User: An arginine that follows a proline in a surface loop marks this site on an EVE domain-containing protein from Chlorobiales.

The target sequence is: MNFFLLKTEPDDYNIDALARDGETLWDGVENALALKHLRAVKKGDKCFIYHTGKEKRIVGLAEAVADASNEKDATCQLKFLEKFATPLSLAEMKNIDVFQAFELLRLPRLSVMPVPAAIVQEILKRVR

The starting 64-residue minibinder is: NNYTMEELVEIAEEKIKIVVEEKKEAGESEEEVKSHEKLALDNVEYFKEEGDKEGLIKYIRELQ

Co-folded model of the target and the binder:
Amino acid sequence: MNFFLLKTEPDDYNIDALARDGETLWDGVENALALKHLRAVKKGDKCFIYHTGKEKRIVGLAEAVADASNEKDATCQLKFLEKFATPLSLAEMKNIDVFQAFELLRLPRLSVMPVPAAIVQEILKRVR
Amino acid sequence: NNYTMEELVEIAEEKIKIVVEEKKEAGESEEEVKSHEKLALDNVEYFKEEGDKEGLIKYIRELQ
């Protein structure tokens, strides 16, 4: 079981919408590296939801209910798991050593990325 | 330390051109190269808009 991070613009689709819908098809990913990461998502993998724009925070958790499509325009069906009581901001992460290697910080315009286990543990410690 | 933000952006853009040419010579598809170039330029613009010189310096160092 692996973790990923997925970005969304909260004015377009946010964690509350995902919670209300229960499930959604994560689509519209265009960048080749982001698509490569999305195609690696397997059933049961977890996905952090990150709000872009002015928020810049990790706000919740979803789970892949099937393997991501292996097509050029990859998509993934996700179910809502959790809205975090204490979202974790990009500004906070920039001040914590373990996050310095995190692709979220290194490639700020990348919309889909894997989250290494040490970073997963640090995120979950701070958001719960 | 001695570079302005605009000088850093120019350095990054020049390195991106080199990386793009290397990917073309290595046989990557035009679509993949274009996607990589767009993401790279978008990242440079992000650091510029944020005024984040240190982030941009790290980004330039790691460009590939």
């Amino acid at each position: 079981m692996n973790f990923f991070l997925l970005k969304t613009e909260p004015d377009d689709y946010n964690i509350d919408a995902l919670a209300r819908d229960g499930e959604t098809l994560w689509d519209g990913v265009e960048n080749a590296l982001a698509l490569k990461h999305l195609r690696a998502v397997k059933k049961g993998d977890k996905c952090f939801i990150y709000h872009t724009g002015k928020e810049k925070r990790i706000v919740g958790l979803a789970e892949a209910v099937a393997d991501a499509s292996n097509e050029k325009d990859a998509t993934c069906q996700l179910k809502f798991l959790e809205k975090f009581a204490t979202p974790l901001s990009l500004a906070e992460m920039k001040n914590i050593d373990v996050f310095q290697a995190f692709e979220l910080l290194r490639l700020p315009r990348l919309s889909v990325m894997p989250v290494p286990a040490a970073i997963v543990q640090e995120i979950l410690k701070r958001v719960r | 330390n001695n570079y302005t933000m605009e000088e850093l952006v120019e350095i990054a853009e020049e390195k991106i051109k080199i990386v793009v040419e290397e990917k073309k010579e290595a046989g990557e598809s035009e679509e993949e190269v274009k996607s990589h170039e767009k993401l790279a330029l978008d990242n440079v613009e992000y650091f510029k808009e944020e005024g984040d010189k240190e982030g941009l310096i790290k980004y330039i160092r790691e460009l590939q």

How do they meet?

Advisor: The binder's second helix lies across the target loop bearing Leu107, Pro108 and that arginine, Arg109, while its third helix reaches target Arg106 and Leu107. All structures and effects here are computed predictions, untested by experiment.

User: Does combining Leu39Glu, Asn43Gly, Tyr46Phe and Tyr59Leu in the binder reduce binding?

Advisor: Yes, predicted binding falls sharply. In the parent sequence, meaning the best design so far, these residues cover the target's Leu107 to Leu110 stretch. The mutant has no reliable placement, and no single mutation can be blamed.

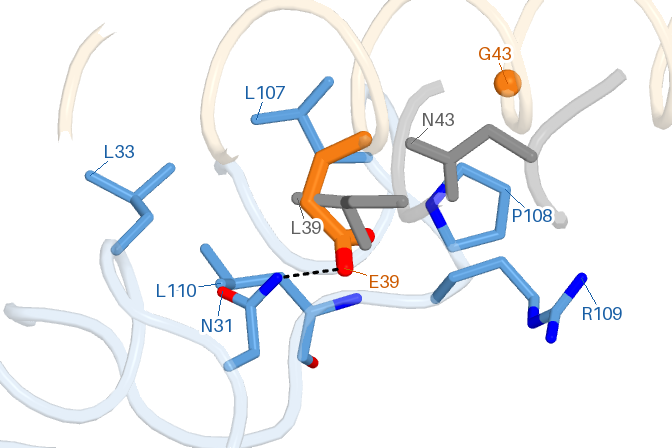
Leu39Glu and Asn43Gly near target Asn31 and Arg109, with old side chains gray, new ones orange and target residues blue. In every panel, a dashed line is a polar contact in that particular model; the description keeps to bonds found in a majority of the models.

User: Quick sanity check on Phe47Tyr: gain, loss, or wash?

Advisor: A large predicted loss. Binder Phe47 rests against target Pro108, and with tyrosine the docking becomes uncertain. The added hydroxyl may suit this nonpolar contact poorly.

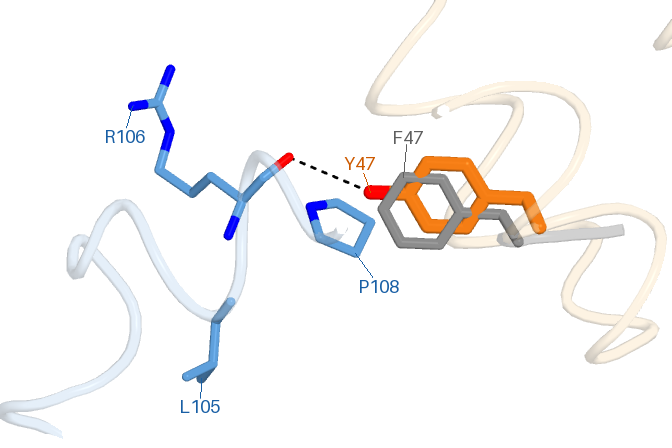
Phe47Tyr beside target Leu105, Arg106 and Pro108.

User: Classify the effect of Phe47Leu on affinity: enhancing, neutral, or detrimental?

Advisor: Strongly detrimental in the model, with no dependable binding mode. Leucine is still hydrophobic, so the contact with target Pro108 probably needs the phenyl ring's shape too.

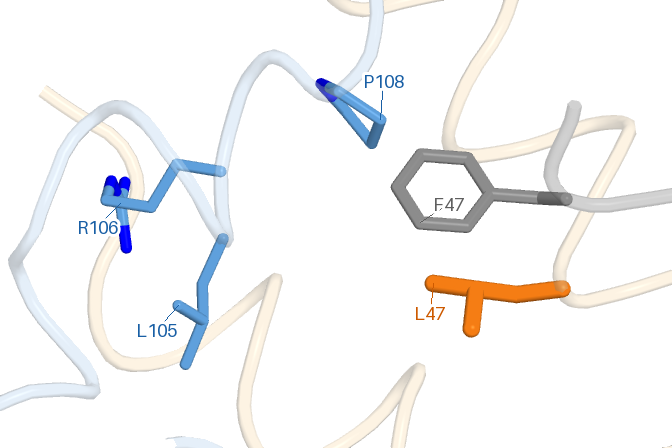
Phe47Leu beside target Leu105, Arg106 and Pro108.

User: Indicate whether Asp52Gly raises, lowers, or preserves binding.

Advisor: It lowers predicted binding greatly, leaving the complex ill defined. Asp52, in a binder loop, only grazes target Lys94, so contacts hardly explain this. Glycine might loosen the loop.

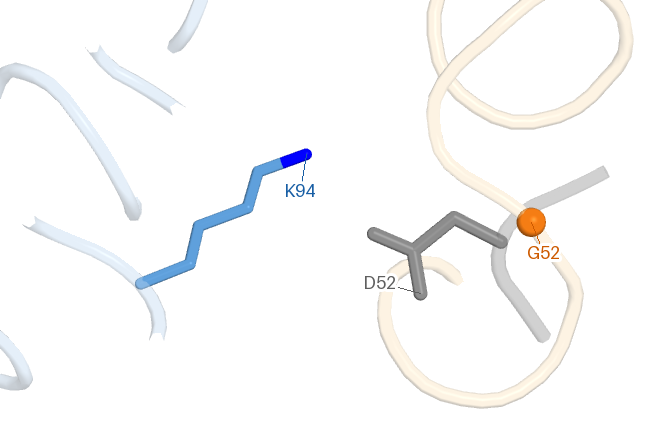
Asp52Gly near target Lys94.

User: Does Tyr59Glu reduce binding?

Advisor: Yes, it reduces predicted binding. This third-helix position trades packing against target Leu107 for a salt bridge to target Arg106, which also gains contact with binder Glu62. Apparently that does not repay the lost ring.

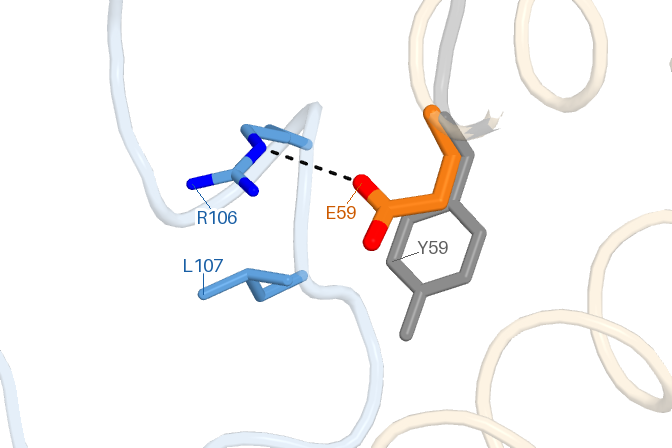
Tyr59Glu beside target Arg106 and Leu107.

User: Is Leu39Tyr a gain, loss, or wash?

Advisor: A predicted loss. Binder Leu39 fits against target Asn31, Arg109 and Leu110, and tyrosine gives up Leu110. Binder Ser35 also loses its hydrogen bonds to target Asn31, and binder Glu31 its salt bridge to target Lys72, suggesting that the bulkier ring displaces this end of the helix.

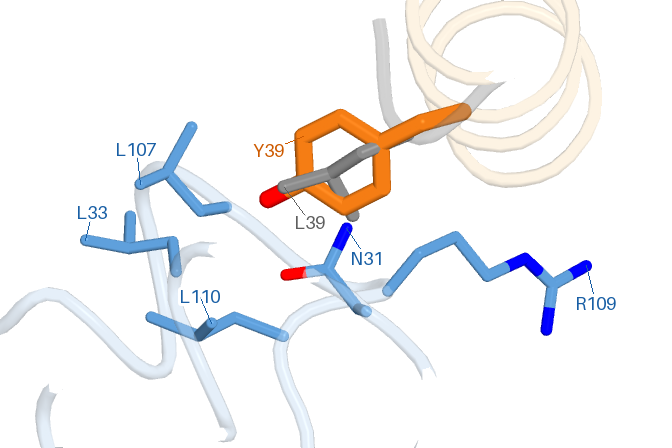
Leu39Tyr among target Asn31, Arg109 and Leu110.

User: How would you classify Asn43Glu?

Advisor: Severely detrimental to modelled affinity. Binder Asn43 nestles against target Leu107, Pro108 and Arg109, hydrogen bonding to the arginine's backbone. Glutamate is longer, charged and unable to donate a side-chain hydrogen bond, which may be why the mutant finds no clear placement.

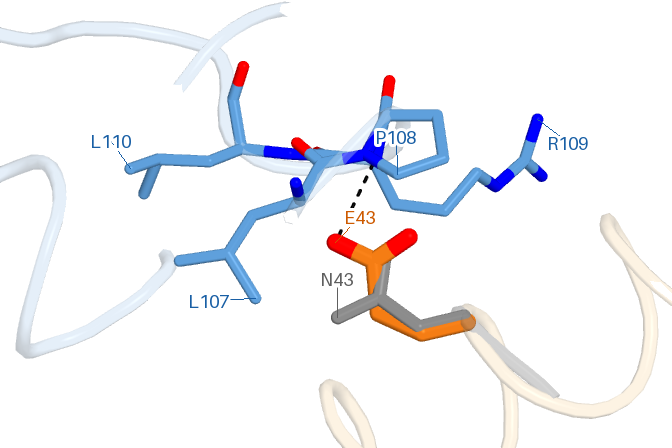
Asn43Glu against target Leu107 to Leu110.

User: Does Asn43Gly alone raise, lower, or preserve binding?

Advisor: It lowers predicted binding steeply, and the docking is unresolved. Glycine cannot crowd the target loop, so the likely cost is the missing amide and its packing, perhaps with a less stable helix.

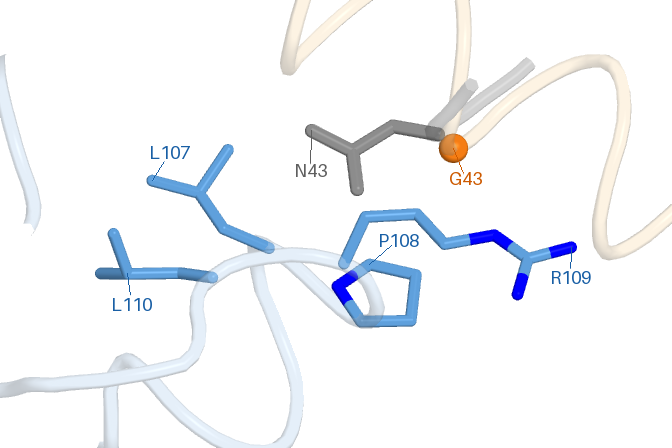
Asn43Gly against target Leu107 to Leu110.

User: Does Tyr46Phe alone reduce binding?

Advisor: No, it greatly increases predicted binding, and this mutant becomes the parent sequence. The ring keeps its contacts with target Pro108 and Arg109 and now also meets Lys56 and Leu90. Shedding the hydroxyl plausibly lets it settle among nonpolar groups without burying a polar one.

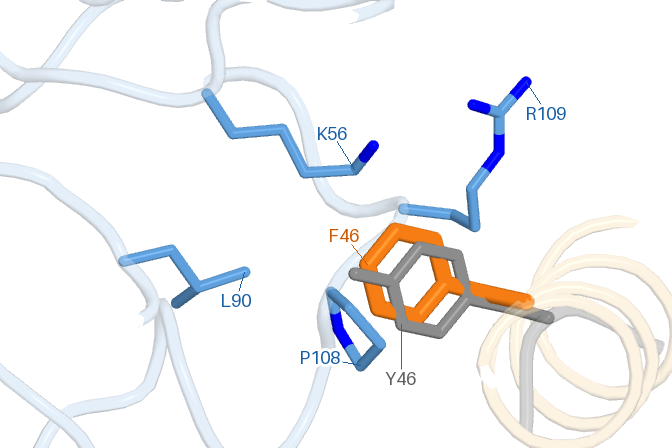
Tyr46Phe among target Lys56, Leu90, Pro108 and Arg109.

User: Quick check on Glu31Gln, Ser35Leu, Glu50Pro and Lys58Arg together: gain, loss, or wash?

Advisor: A heavy predicted loss, with no trustworthy complex. The mutant removes the charges that pair binder Glu31 with target Lys72 and binder Glu50 with target Lys56, plus the Ser35 hydroxyl that bonds to target Asn31 and Ala32. Binder Lys58 only skims target Gln100. This mutant alone cannot separate the effects.

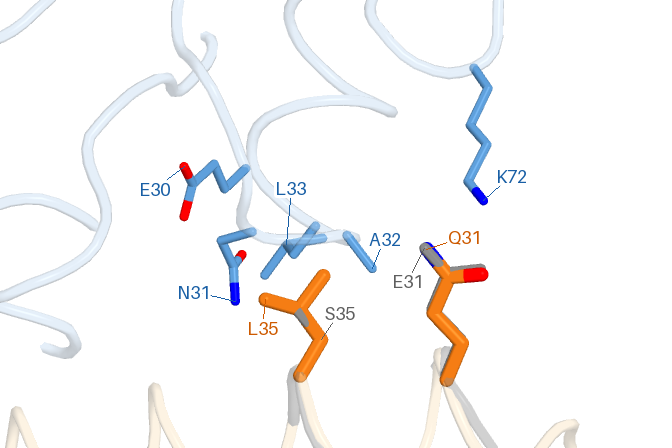
Ser35Leu and Glu31Gln, laid onto the parent's pose, near target Asn31, Ala32 and Lys72.

User: With Phe46 in place, is Tyr59Glu enhancing, neutral, or detrimental?

Advisor: Detrimental, now by a large predicted margin. Contact with target Leu107 again gives way to a salt bridge with Arg106, and binder Glu62 adds a backbone hydrogen bond to that arginine. A new charge pair need not improve an interface.

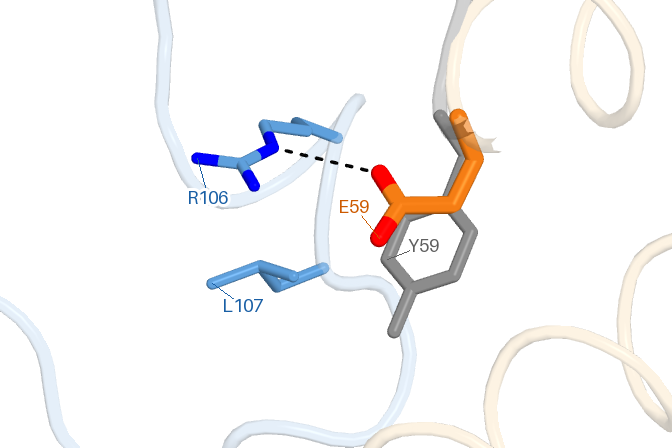
Tyr59Glu beside target Arg106 and Leu107.

User: Indicate what Phe47Met does to binding.

Advisor: It lowers predicted binding drastically, leaving the binder's position in doubt. A flexible hydrophobic chain seems a poor substitute for a flat ring against target Pro108.

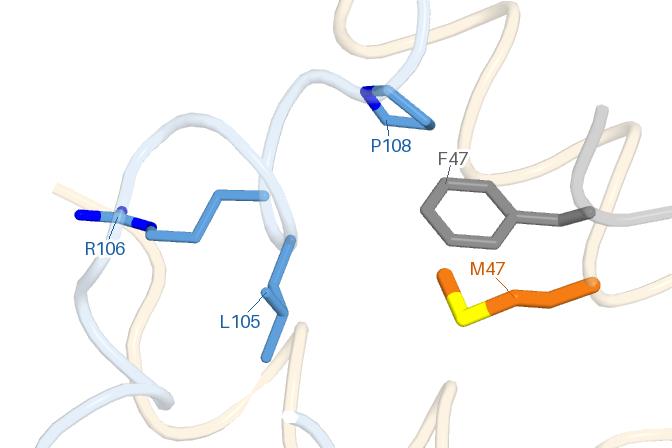
Phe47Met beside target Leu105, Arg106 and Pro108.

User: Does Asn43Trp reduce binding?

Advisor: Yes, severely in the prediction, and no convincing arrangement emerges. Tryptophan is probably too large for the spot where asparagine reaches the backbone of target Arg109.

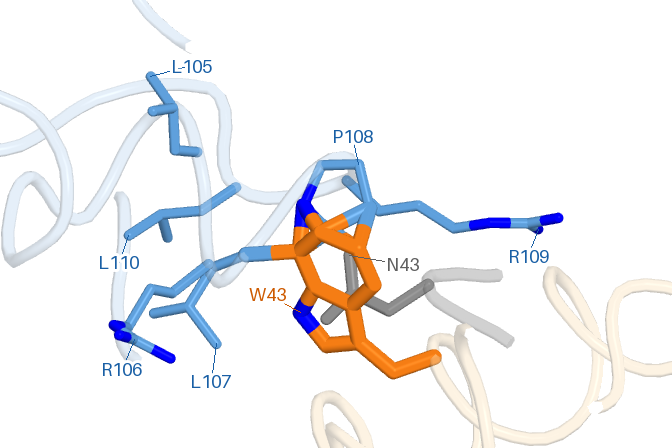
Asn43Trp against target Leu105 to Leu110.

User: Gain, loss, or wash for Phe46Leu?

Advisor: A large predicted loss, without a settled docking. Leucine presumably cannot span the space between target Lys56, Leu90, Pro108 and Arg109 as the ring does.

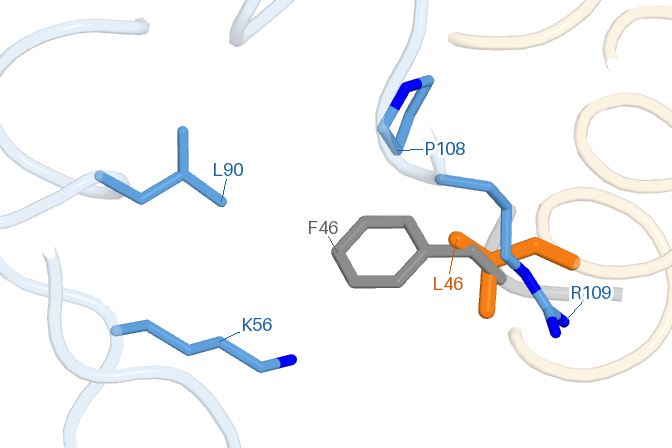
Phe46Leu among target Lys56, Leu90, Pro108 and Arg109.

User: Classify Phe47Gln: enhancing, neutral, or detrimental?

Advisor: Highly detrimental to computed affinity, with uncertain placement. A polar amide replaces the ring on target Pro108. Alongside tyrosine, leucine and methionine, this suggests a specific preference for phenylalanine.

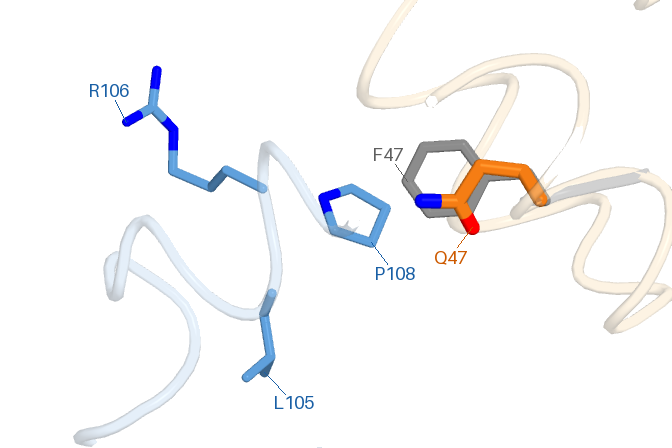
Phe47Gln, laid onto the parent's pose, near target Leu105, Arg106 and Pro108.

User: Does Phe46Glu raise, lower, or preserve binding?

Advisor: It lowers predicted binding sharply, and no reliable complex forms in the model. Although target Lys56 and Arg109 are positive, this position seems to need a ring against their hydrocarbon stems more than an opposite charge.

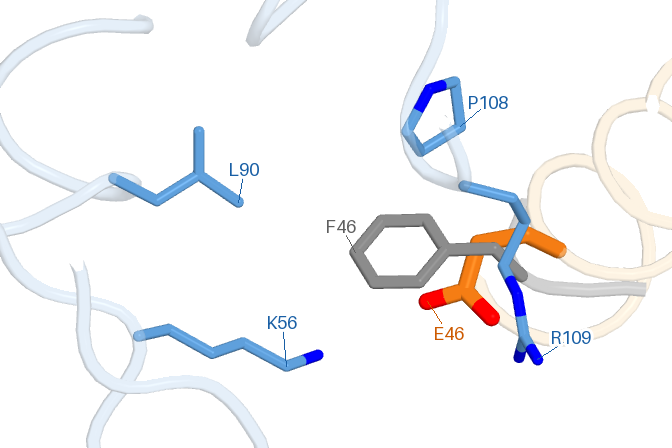
Phe46Glu among target Lys56, Leu90, Pro108 and Arg109.

User: Does Glu50Pro alone reduce binding?

Advisor: Yes, the expected drop is large, and the binding mode becomes unclear. Proline cannot keep the salt bridge to target Lys56 and, lacking a backbone amide hydrogen, may also distort the binder's second helix.

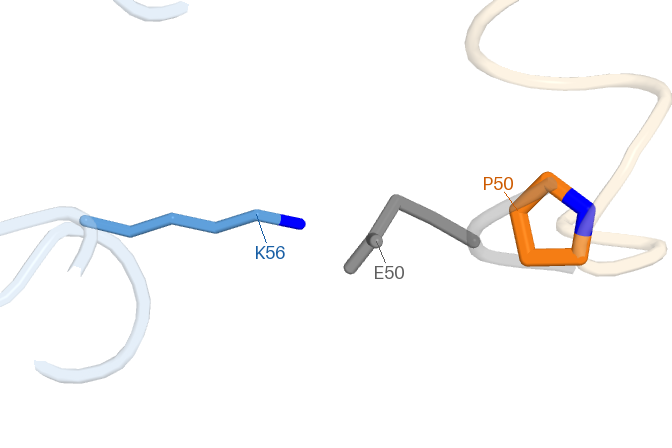
Glu50Pro near target Lys56.

User: Quick check on Lys58Arg alone: gain, loss, or wash?

Advisor: A predicted gain, so it joins Phe46 in the parent sequence. On the third helix, lysine brushes target Gln100, while arginine brushes both Gln100 and Arg106. Such faint contacts do not really explain the improvement.

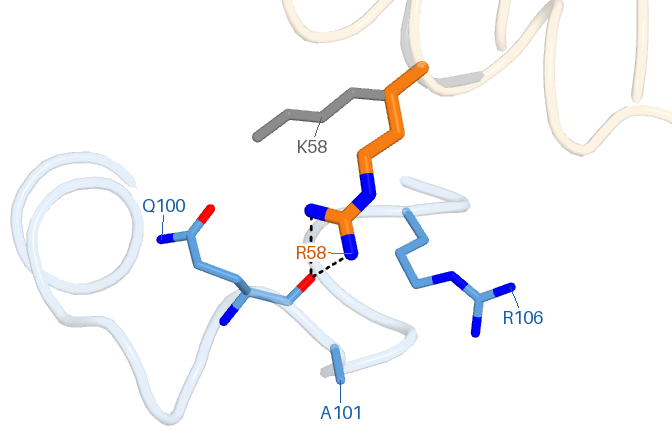
Lys58Arg near target Gln100, Ala101 and Arg106.

User: Classify Lys34Arg, Lys48Glu, Tyr59His and Glu62Asp together.

Advisor: Enhancing, as predicted affinity rises, and all are kept. Binder Asp62 retains the salt bridge to target Arg106, while His59 lies only lightly against Arg106 and Leu107. Binder positions 34 and 48 make no lasting target contact before or after.

Elsewhere, binder Glu45 and Glu49 gain salt bridges to target Arg109, and binder Arg58 gains a hydrogen bond to the backbone of target Leu105. These may underlie the improvement, but no individual mutation can be credited.

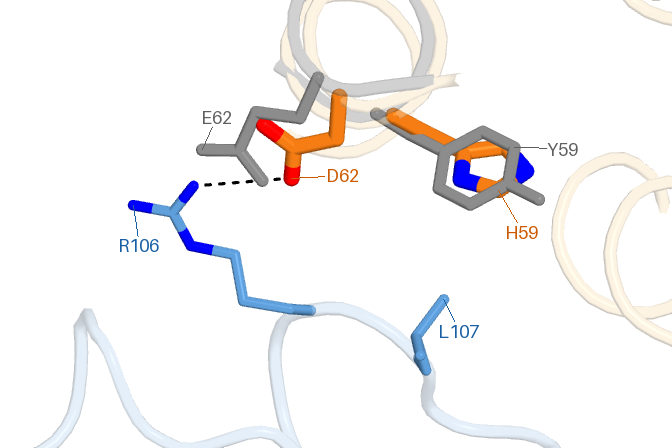
Tyr59His and Glu62Asp beside target Arg106 and Leu107.

User: Which design comes out best overall?

Advisor: That last mutant, which carries Lys34Arg, Tyr46Phe, Lys48Glu, Lys58Arg, Tyr59His and Glu62Asp. It is predicted to bind far better than the start, with a confidently modelled interface.

Its sequence is: NNYTMEELVEIAEEKIKIVVEEKKEAGESEEEVRSHEKLALDNVEFFEEEGDKEGLIRHIRDLQ

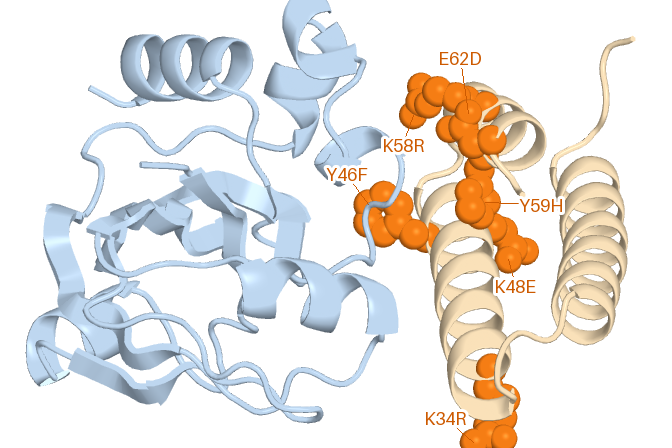
The final complex, with the target pale blue, the binder pale orange and side chains that differ from the start as orange spheres.

User: What does this target want from a binder?

Advisor: The predictions favor a helix fitted closely over target Pro108 and Arg109. At its center are phenylalanines at binder positions 46 and 47, asparagine at 43 to bond with the loop's backbone, and leucine at 39 to reach target Leu110. Binder Ser35 adds hydrogen bonds to target Asn31 and Ala32.

Around that center, the favored design sets acidic side chains against the target's positive ones: Glu31 with Lys72, Glu45 and Glu49 with Arg109, Glu50 with Lys56, Asp52 with Lys94, and Asp62 with Arg106. Arginine is preferred to lysine at binder position 58.

In the binder, the predictions argue against adding a hydroxyl to either phenylalanine or removing its ring, replacing Asn43, enlarging Leu39 to tyrosine, and placing proline at 50 or glycine at 52. They also disfavor glutamate at 59 despite its salt bridge, whereas histidine is accommodated there, at least alongside its accompanying mutations.